# Designing a minibinder against a Sunxiuqinia HEAT repeat protein

The target is a HEAT repeat domain-containing protein from Sunxiuqinia.

Target sequence: MTTENSKKISIRTVERLNSADTSLAVQAITDLKETGNVNYIPVLVELLHTSSDQEVKSQVRVLLAEIKQTDAIPLLIQAIENKKYAGELQPLVSACWENGLDYSMHLSLFIDLVIEQELLVAFEAYTVITNMSGKISKEIVEKESRKLKEAMLKSDDQKKELMHDLLHFLPEFERGIEPQAY

Starting minibinder: MEDKLIKRFRYALRKIRDLLSPAEGEDLLERLARRFIKQASKSDPEVAEEIKKLYDEYKEELRRERQ

Folding the sequences together gives this model.
Amino acid sequence: MTTENSKKISIRTVERLNSADTSLAVQAITDLKETGNVNYIPVLVELLHTSSDQEVKSQVRVLLAEIKQTDAIPLLIQAIENKKYAGELQPLVSACWENGLDYSMHLSLFIDLVIEQELLVAFEAYTVITNMSGKISKEIVEKESRKLKEAMLKSDDQKKELMHDLLHFLPEFERGIEPQAY
Amino acid sequence: MEDKLIKRFRYALRKIRDLLSPAEGEDLLERLARRFIKQASKSDPEVAEEIKKLYDEYKEELRRERQ
């Protein structure tokens, strides 16, 4: 629900975010938390990627974890899908369940992360999946269940444990399509 | 009759203990507890308190193991 993806970002704010002065960058991040303009998400993700300043990276993570606007969802998904940011998957995926937005329409992406990524990132993706609040169709549940069963044949024991767990959780996501809706 | 959010947190706690290192597990569970407590506090403070209790028990268990 947003036509506001076309809102301009301020060059001045981008310059502050990229400042070598920690206090300036942190203040810019704090100011963005108040405005709620999701169009800064790509700039913030790039900052998470390029910055060597742990305070700045920590504040970016806090901001992403607190986003309430649903139009942030496609921007975060695009960042996770972008191979440039493979090194930032842990904080990006963590932000998805921490902010509490509903990523149910992107179940396939998070299932792929559980299968393909190292244990910590896979666990973050598992956490996104188990905290989804939207309805997931029977067709999607069946498709992703087959994907998980196939992947388990090739997975180590710890990853198998997560995938096995998801196989038992996925049918629960169908309940939102049950009798009360008739 | 345990609340669905409490059940989810308890289950997540067990998985974290089983699969992650103590350092990784404590960090993830702290973030998860904060999220679940915030969610529950809006409508059911008793649920939020139970989640906090479970988290505190886990932290105490980790502290004892380091002794």

All structures here are predicted, and every verdict on binding is computed from those models rather than measured.

## Helix 1 at Phe123 and helix 2 at Asn131

The first mutant is K15H. Lys15, in the binder's first helix, lies against the target's Phe123 and forms salt bridges with Glu161 and Asp165. The calculation strongly disfavors the change. Histidine only grazes Phe123 and Glu161, the binder shifts, and its Tyr11 and Leu19 lose their hydrogen bonds to the target. Lysine offers both a hydrocarbon stem and a charged tip, and a short, mostly neutral ring probably replaces neither.

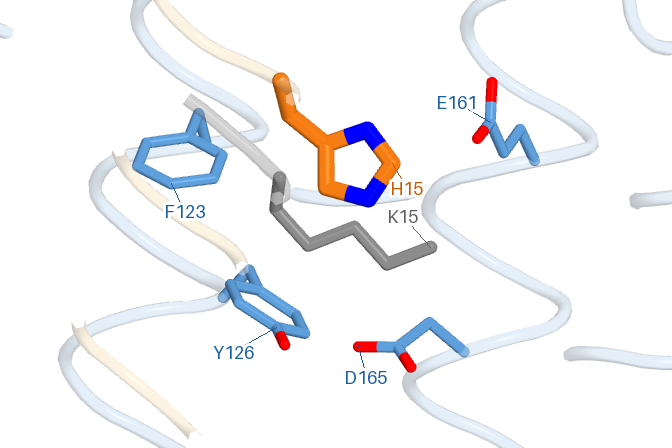
K15H beside the target's Phe123, Tyr126, Glu161 and Asp165, with the old side chain in gray, the new one in orange and target residues in blue. Only one of the repeated predictions is pictured each time, with dashes for its possible hydrogen bonds; some don't hold up in repeat predictions, and the text doesn't count them.

F36Y alters a residue in the binder's second helix, where Phe36 rests against the target's Asn131. This mutant outperforms the starting design in silico and becomes the incumbent. Tyrosine keeps the ring contact and adds a hydrogen bond to Asn131. That bond is the likely gain, since the hydroxyl gives the amide a polar partner without disturbing the packing.

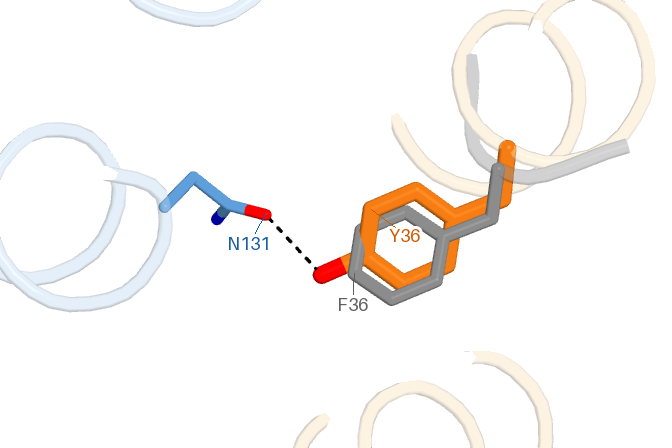
F36Y beside the target's Asn131.

## Helix 2 along Trp97, and its partner helix

E24F/R31L changes two residues in helix 2. Glu24 touches the target's Leu120. Arg31 lies against Trp97 and Glu98, hydrogen bonds to Ser94 and forms salt bridges with Glu98 and Glu124, though it also sits near the like-charged Arg61. The pair falls far short of the incumbent in silico. The model cannot place the binder reliably, so there are no new contacts to read. Losing the arginine's polar network is a plausible cause, but this mutant cannot separate the two mutations.

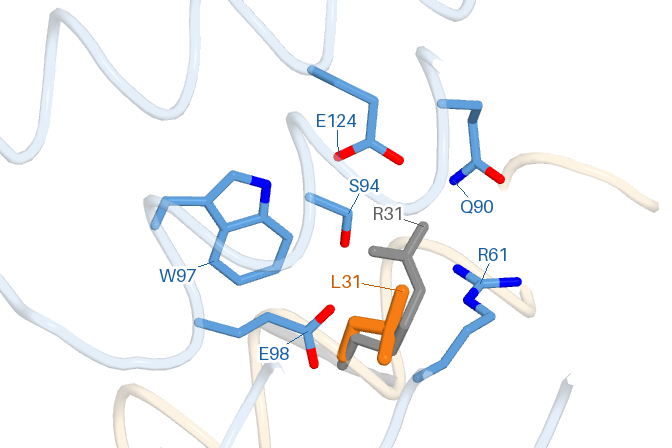
R31L, overlaid on the earlier design's pose, with the target's Arg61, Ser94, Trp97, Glu98 and Glu124.

K15Q/R35M removes a positive charge from each helix. Lys15 has its contacts with the target's Phe123, Glu161 and Asp165, while Arg35 lies along Trp97 and Glu98 and hydrogen bonds to the Trp97 backbone. This combination is heavily disfavored by the calculation. Gln15 still touches Phe123 but trades the salt bridges for a hydrogen bond to Glu161, and Met35 meets Trp97 and Asn131 without the backbone bond. The binder moves, and its Leu19 and Leu20 leave Phe123. Either weakened anchor could be responsible.

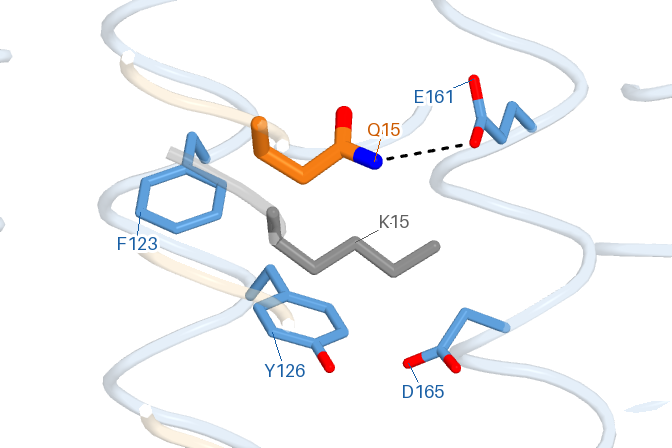
K15Q with the target's Phe123, Tyr126, Glu161 and Asp165.

Next comes E24Q, at the helix 2 glutamate that touches the target's Leu120. The calculation is essentially indifferent, and the incumbent stays. Glutamine makes the same contact, which suggests that the charge here matters little.

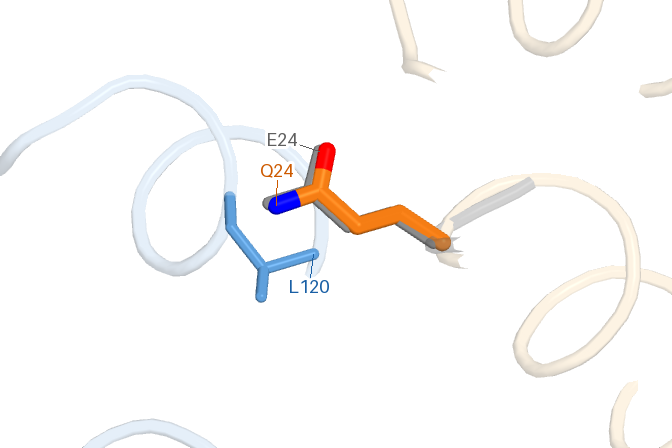
E24Q beside the target's Leu120.

R31W puts a large aromatic in place of the helix 2 arginine that links the target's Ser94, Trp97, Glu98 and Glu124. In silico it underperforms by a wide margin, and no dependable binding arrangement emerges. With only one mutation present, the loss belongs to position 31. An indole might seem a good neighbor for Trp97, but it cannot pair with the glutamates and may be too bulky.

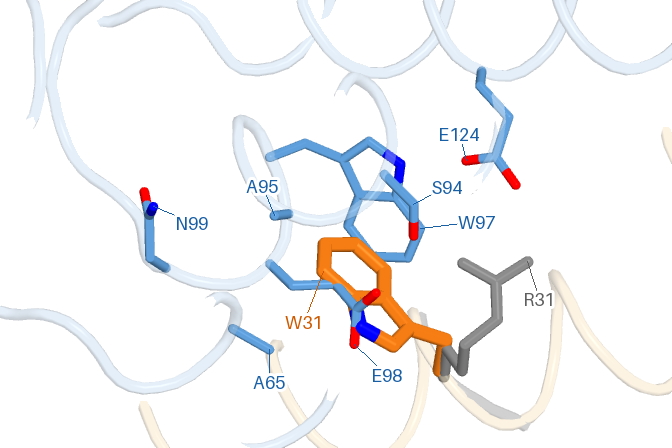
R31W, overlaid on the earlier design's pose, with the target's Ser94, Trp97, Glu98 and Glu124.

K38E reverses a charge further along helix 2, where Lys38 sits near the target's Lys68. The result is a computed tie, so Lys38 is kept. Glutamate finds no lasting partner on the target. The apparent repulsion was probably minor, as it often is between flexible lysines at the edge of an interface.

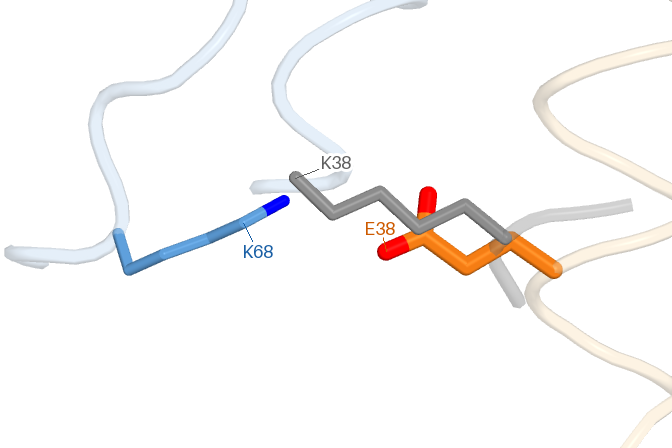
K38E near the target's Lys68.

In L32Q/Y36H, both mutations fall in helix 2. Leu32 leans on the target's Trp97, and Tyr36 contacts and hydrogen bonds to Asn131. The calculation disfavors this mutant. Gln32 still reaches Trp97, whereas His36 loses the hydrogen bond and scarcely meets Asn131. Histidine may be too short, and glutamine may be too polar a partner for the indole, but their shares of the loss are unknown.

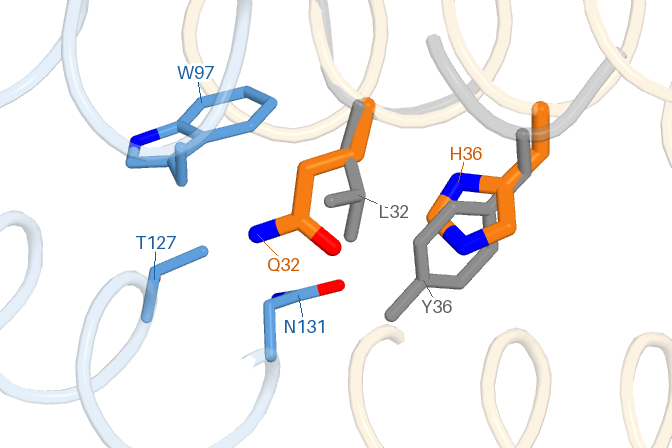
L32Q/Y36H with the target's Trp97, Thr127 and Asn131.

## The Phe123 patch and its acidic border

K15L/L20F changes helix 1 and the loop that follows it. Lys15 spans the target's Phe123 and the acidic pair Glu161 and Asp165, and Leu20 touches Leu119 and Phe123. The mutant is favored by the calculation and takes over as incumbent.

Leu15 nestles among the target's Phe123, Tyr126, Glu161, Leu162 and Asp165, and Phe20 extends the loop's coverage to Leu120. The binder's Arg14 picks up a salt bridge to Glu161, and its Arg8 reaches Phe169 and Glu172, although Tyr11 and Leu19 give up some contacts. Position 15 therefore does not need a charge in this setting. Fuller burial of the hydrophobic patch probably outweighs the lost lysine salt bridges, with the credit going to the pair.

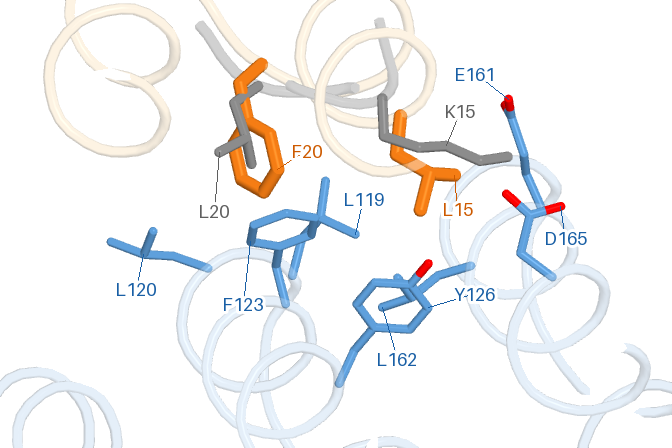
K15L/L20F with the target's Leu119, Leu120, Phe123, Tyr126, Glu161, Leu162 and Asp165.

R14Y/R31F replaces an arginine in each helix with an aromatic. Arg14 pairs with the target's Glu161 and Asp165, and Arg31 engages Ser94, Trp97, Glu98 and Glu124. The incumbent comes out far ahead in silico, and the mutant's placement is too uncertain to interpret. Position 31 is the stronger suspect, given the result with tryptophan alone, though Tyr14 may contribute.

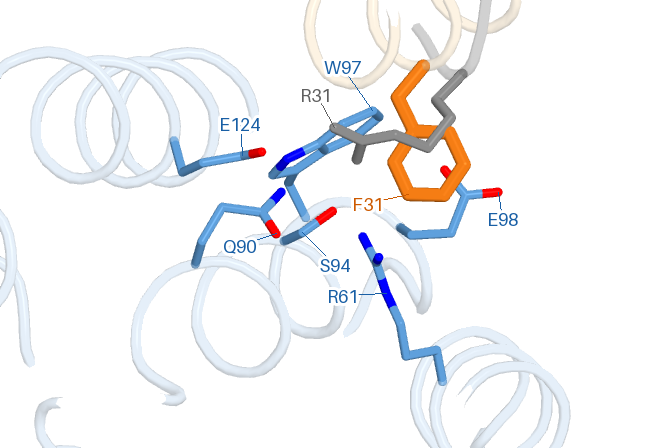
R31F with the target's Ser94, Trp97, Glu98 and Glu124.

## Helix 1 from Phe169 to Asp165

K4R/R8I works on the start of helix 1. Lys4 forms a salt bridge with the target's Glu178. Arg8 hydrogen bonds to the Thr130 backbone, touches Phe169 and pairs with Glu172. This mutant outperforms the incumbent in silico, and both mutations are carried forward.

Arg4 takes over the bonds to the target's Thr130 backbone and Glu172, and it also lies against Ile177. Ile8 settles against Thr130 and Phe169. In helix 2, Leu32 gains contact with the target's Phe123, and Arg35 bonds to the Glu98 backbone. The pair seems to divide the labor, moving the polar interactions back one helical turn and leaving a hydrophobic residue beside Phe169. Neither mutation is tested alone.

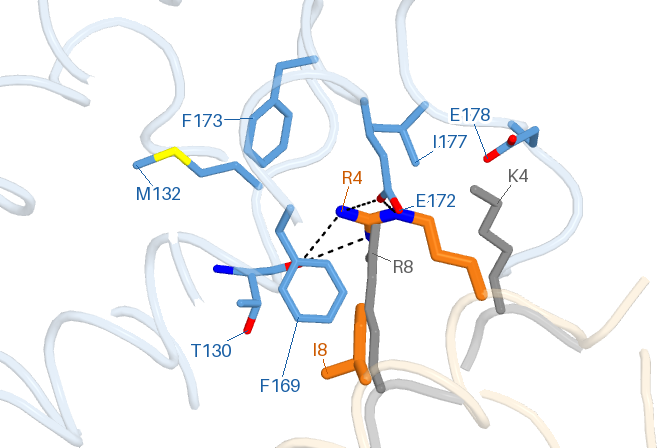
K4R/R8I with the target's Thr130, Phe169, Glu172, Ile177 and Glu178.

R14L removes the helix 1 arginine that forms salt bridges with the target's Glu161 and Asp165. It makes no appreciable difference to the calculation, and the incumbent keeps Arg14. Leucine has no persistent contact with the target, so these bridges appear dispensable, perhaps because water competes for them. This also strengthens the suspicion that position 31 caused the loss in R14Y/R31F.

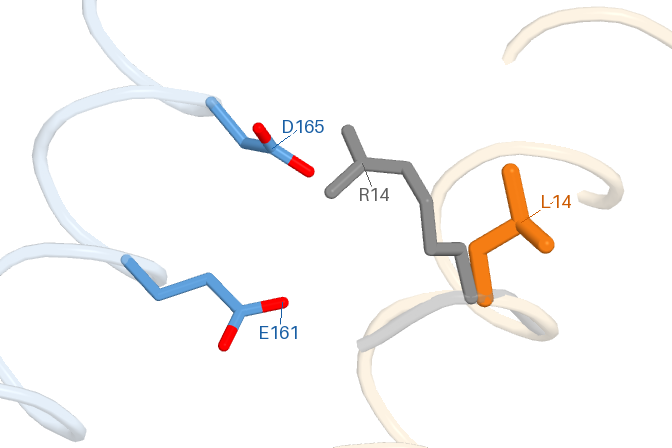
R14L near the target's Glu161 and Asp165.

## The Glu98 and Glu124 site

R31S/D44Y combines a helix 2 mutation with one in a later loop. Arg31 holds its network with the target's Ser94, Trp97, Glu98 and Glu124, while Asp44 only brushes Gln180 and Tyr182. The pair is sharply disfavored by the calculation. Ser31 retains only the Trp97 contact, Tyr44 makes no stable one, and the binder's Arg4 and Lys7 lose interactions around the target's His168, Phe169 and Glu172. Tyr44 cannot be cleared, but small, aliphatic and aromatic replacements for Arg31 have all accompanied large losses. That points to a need for its reach and charge.

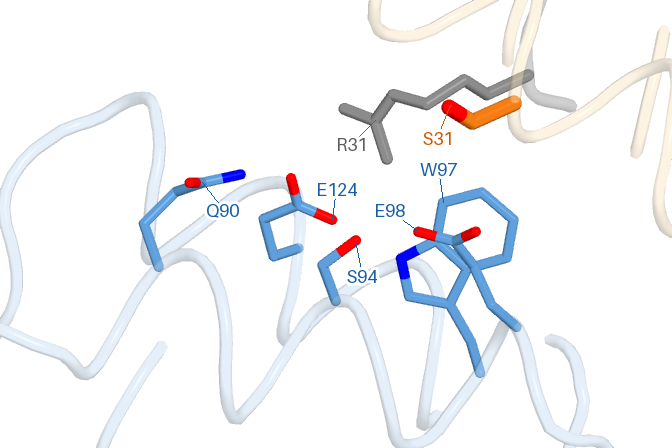
R31S with the target's Ser94, Trp97, Glu98 and Glu124.

## The hydrophobic surface from Leu119 to Phe169

L15V/F20Q changes the helix 1 leucine seated among the target's Phe123, Tyr126, Glu161, Leu162 and Asp165, and the loop phenylalanine covering Leu119, Leu120 and Phe123. The mutant badly underperforms in silico. The binder repositions, Val15 touches only Leu119 and Phe123, and Gln20 comes away from the target. The binder's Lys7 also loses His168, Phe169 and Glu172. A shorter side chain at 15 and a polar one at 20 probably leave the patch poorly covered.

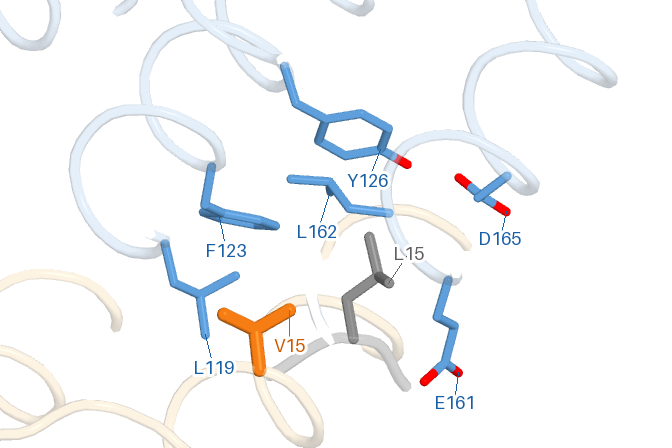
L15V with the target's Leu119, Phe123, Tyr126, Glu161, Leu162 and Asp165.

I8T/F20V alters Ile8, which sits against the target's Thr130 and Phe169, along with the loop's Phe20, which covers Leu119, Leu120 and Phe123. Here too the calculation strongly prefers the incumbent. Val20 has no sustained contact, and the binder slides so that Thr8 meets the target's Phe123. Its Arg4 finds new partners but loses the Thr130 backbone bond. Shrinking hydrophobic residues at both ends of helix 1 may remove what holds it in register.

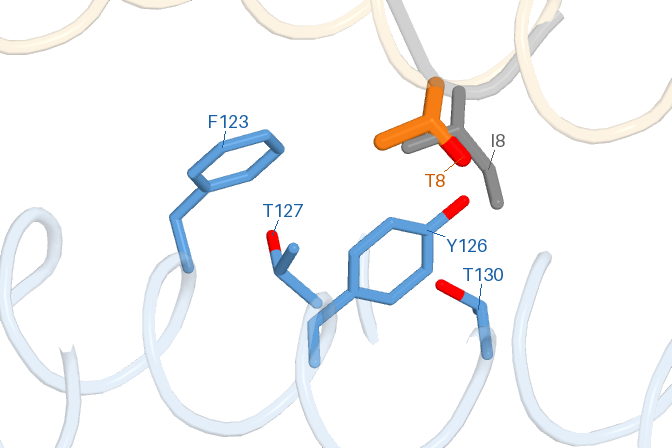
I8T, with the old binder overlaid on the new pose, near the target's Phe123, Tyr126, Thr127 and Thr130.

F20M/L32M introduces methionine in the loop and in helix 2. Phe20 spreads over the target's Leu119, Leu120 and Phe123, and Leu32 contacts Trp97 and Phe123. In silico, the mutant trails far behind. Met32 keeps both partners, but Met20 reaches only Leu120, which makes the missing ring the likelier cause. The binder's Lys7 and Tyr11 also lose hydrogen bonds to the target's His168, a distant effect that the local contacts do not explain.

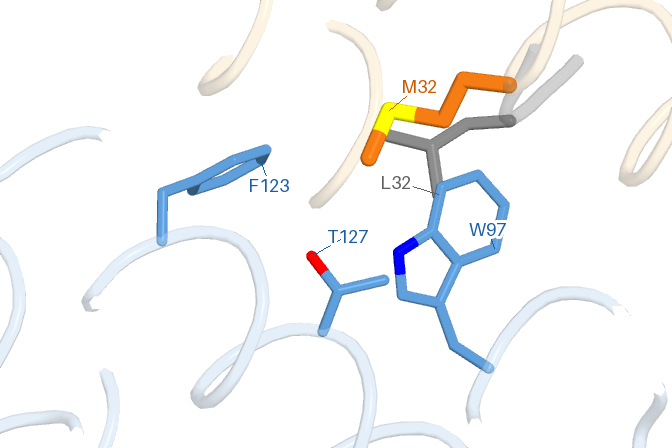
L32M with the target's Trp97, Phe123 and Thr127.

L15E/L28F changes one leucine in each helix. Leu15 occupies its site between the target's Phe123, Tyr126, Leu162 and the acidic pair, and Leu28 touches Leu120 and Phe123. This mutant underperforms the incumbent in silico and is set aside. Phe28 keeps its neighbors and adds Glu124. Glu15 leaves the site and hydrogen bonds to the target's Gln158 as the binder shifts, and the binder's Arg4 loses its bonds to Thr130 and Glu172. A carboxylate is probably unwelcome in a hydrophobic site bordered by Glu161 and Asp165, though the effect of Phe28 alone is unknown.

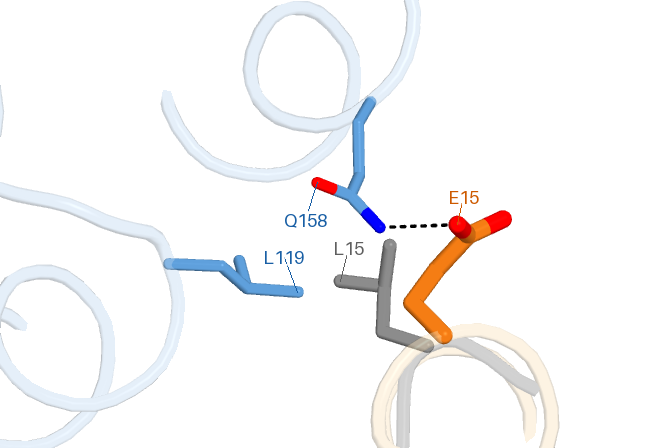
L15E, with the old binder overlaid on the new pose, near the target's Leu119 and Gln158.

## The resulting interface

The best design carries K4R/R8I/K15L/L20F/F36Y. It far outperforms the starting minibinder in silico, and its interface is predicted with confidence.

Final sequence: MEDRLIKIFRYALRLIRDLFSPAEGEDLLERLARRYIKQASKSDPEVAEEIKKLYDEYKEELRRERQ

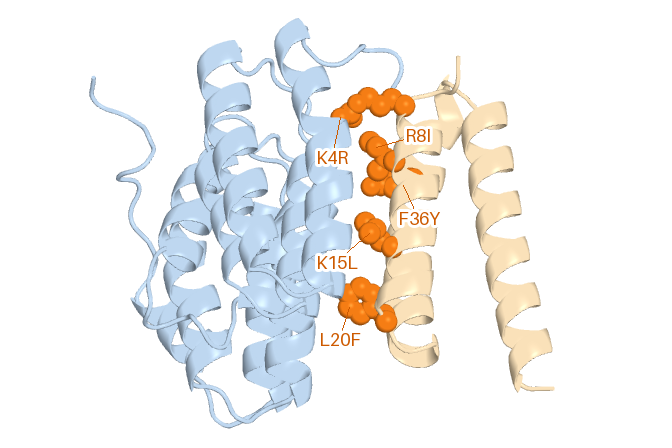
The final complex, with the target in pale blue, the binder in pale orange and the side chains that differ from the start as orange spheres.

The predictions favor a binder that covers the target's Phe123 and its hydrophobic neighbors. Leucine at binder position 15 and phenylalanine at 20 do this best among the combinations tried, supported by Ile16, Leu28 and Leu32. Near the start of helix 1, the calculation prefers isoleucine at 8 against the target's Phe169, together with arginine at 4 reaching the Thr130 backbone and Glu172. The binder's Lys7 and Tyr11 add contacts with His168 and Phe169, though neither is mutated here.

On helix 2, the predictions favor keeping Arg31 for the target's Ser94, Trp97, Glu98 and Glu124, and placing tyrosine at 36 to hydrogen bond with Asn131. The binder's Arg35 bonds to the target backbone and seems worth retaining, although it is never tested alone. Positions 14, 24 and 38 tolerate the single mutations tried, so a modelled salt bridge or repulsion does not always matter.

The calculation argues against replacing Arg31, against histidine at 15 and, from paired mutations, against valine, glutamine or glutamate at 15 and against smaller or polar residues in place of Ile8, Phe20 or Tyr36.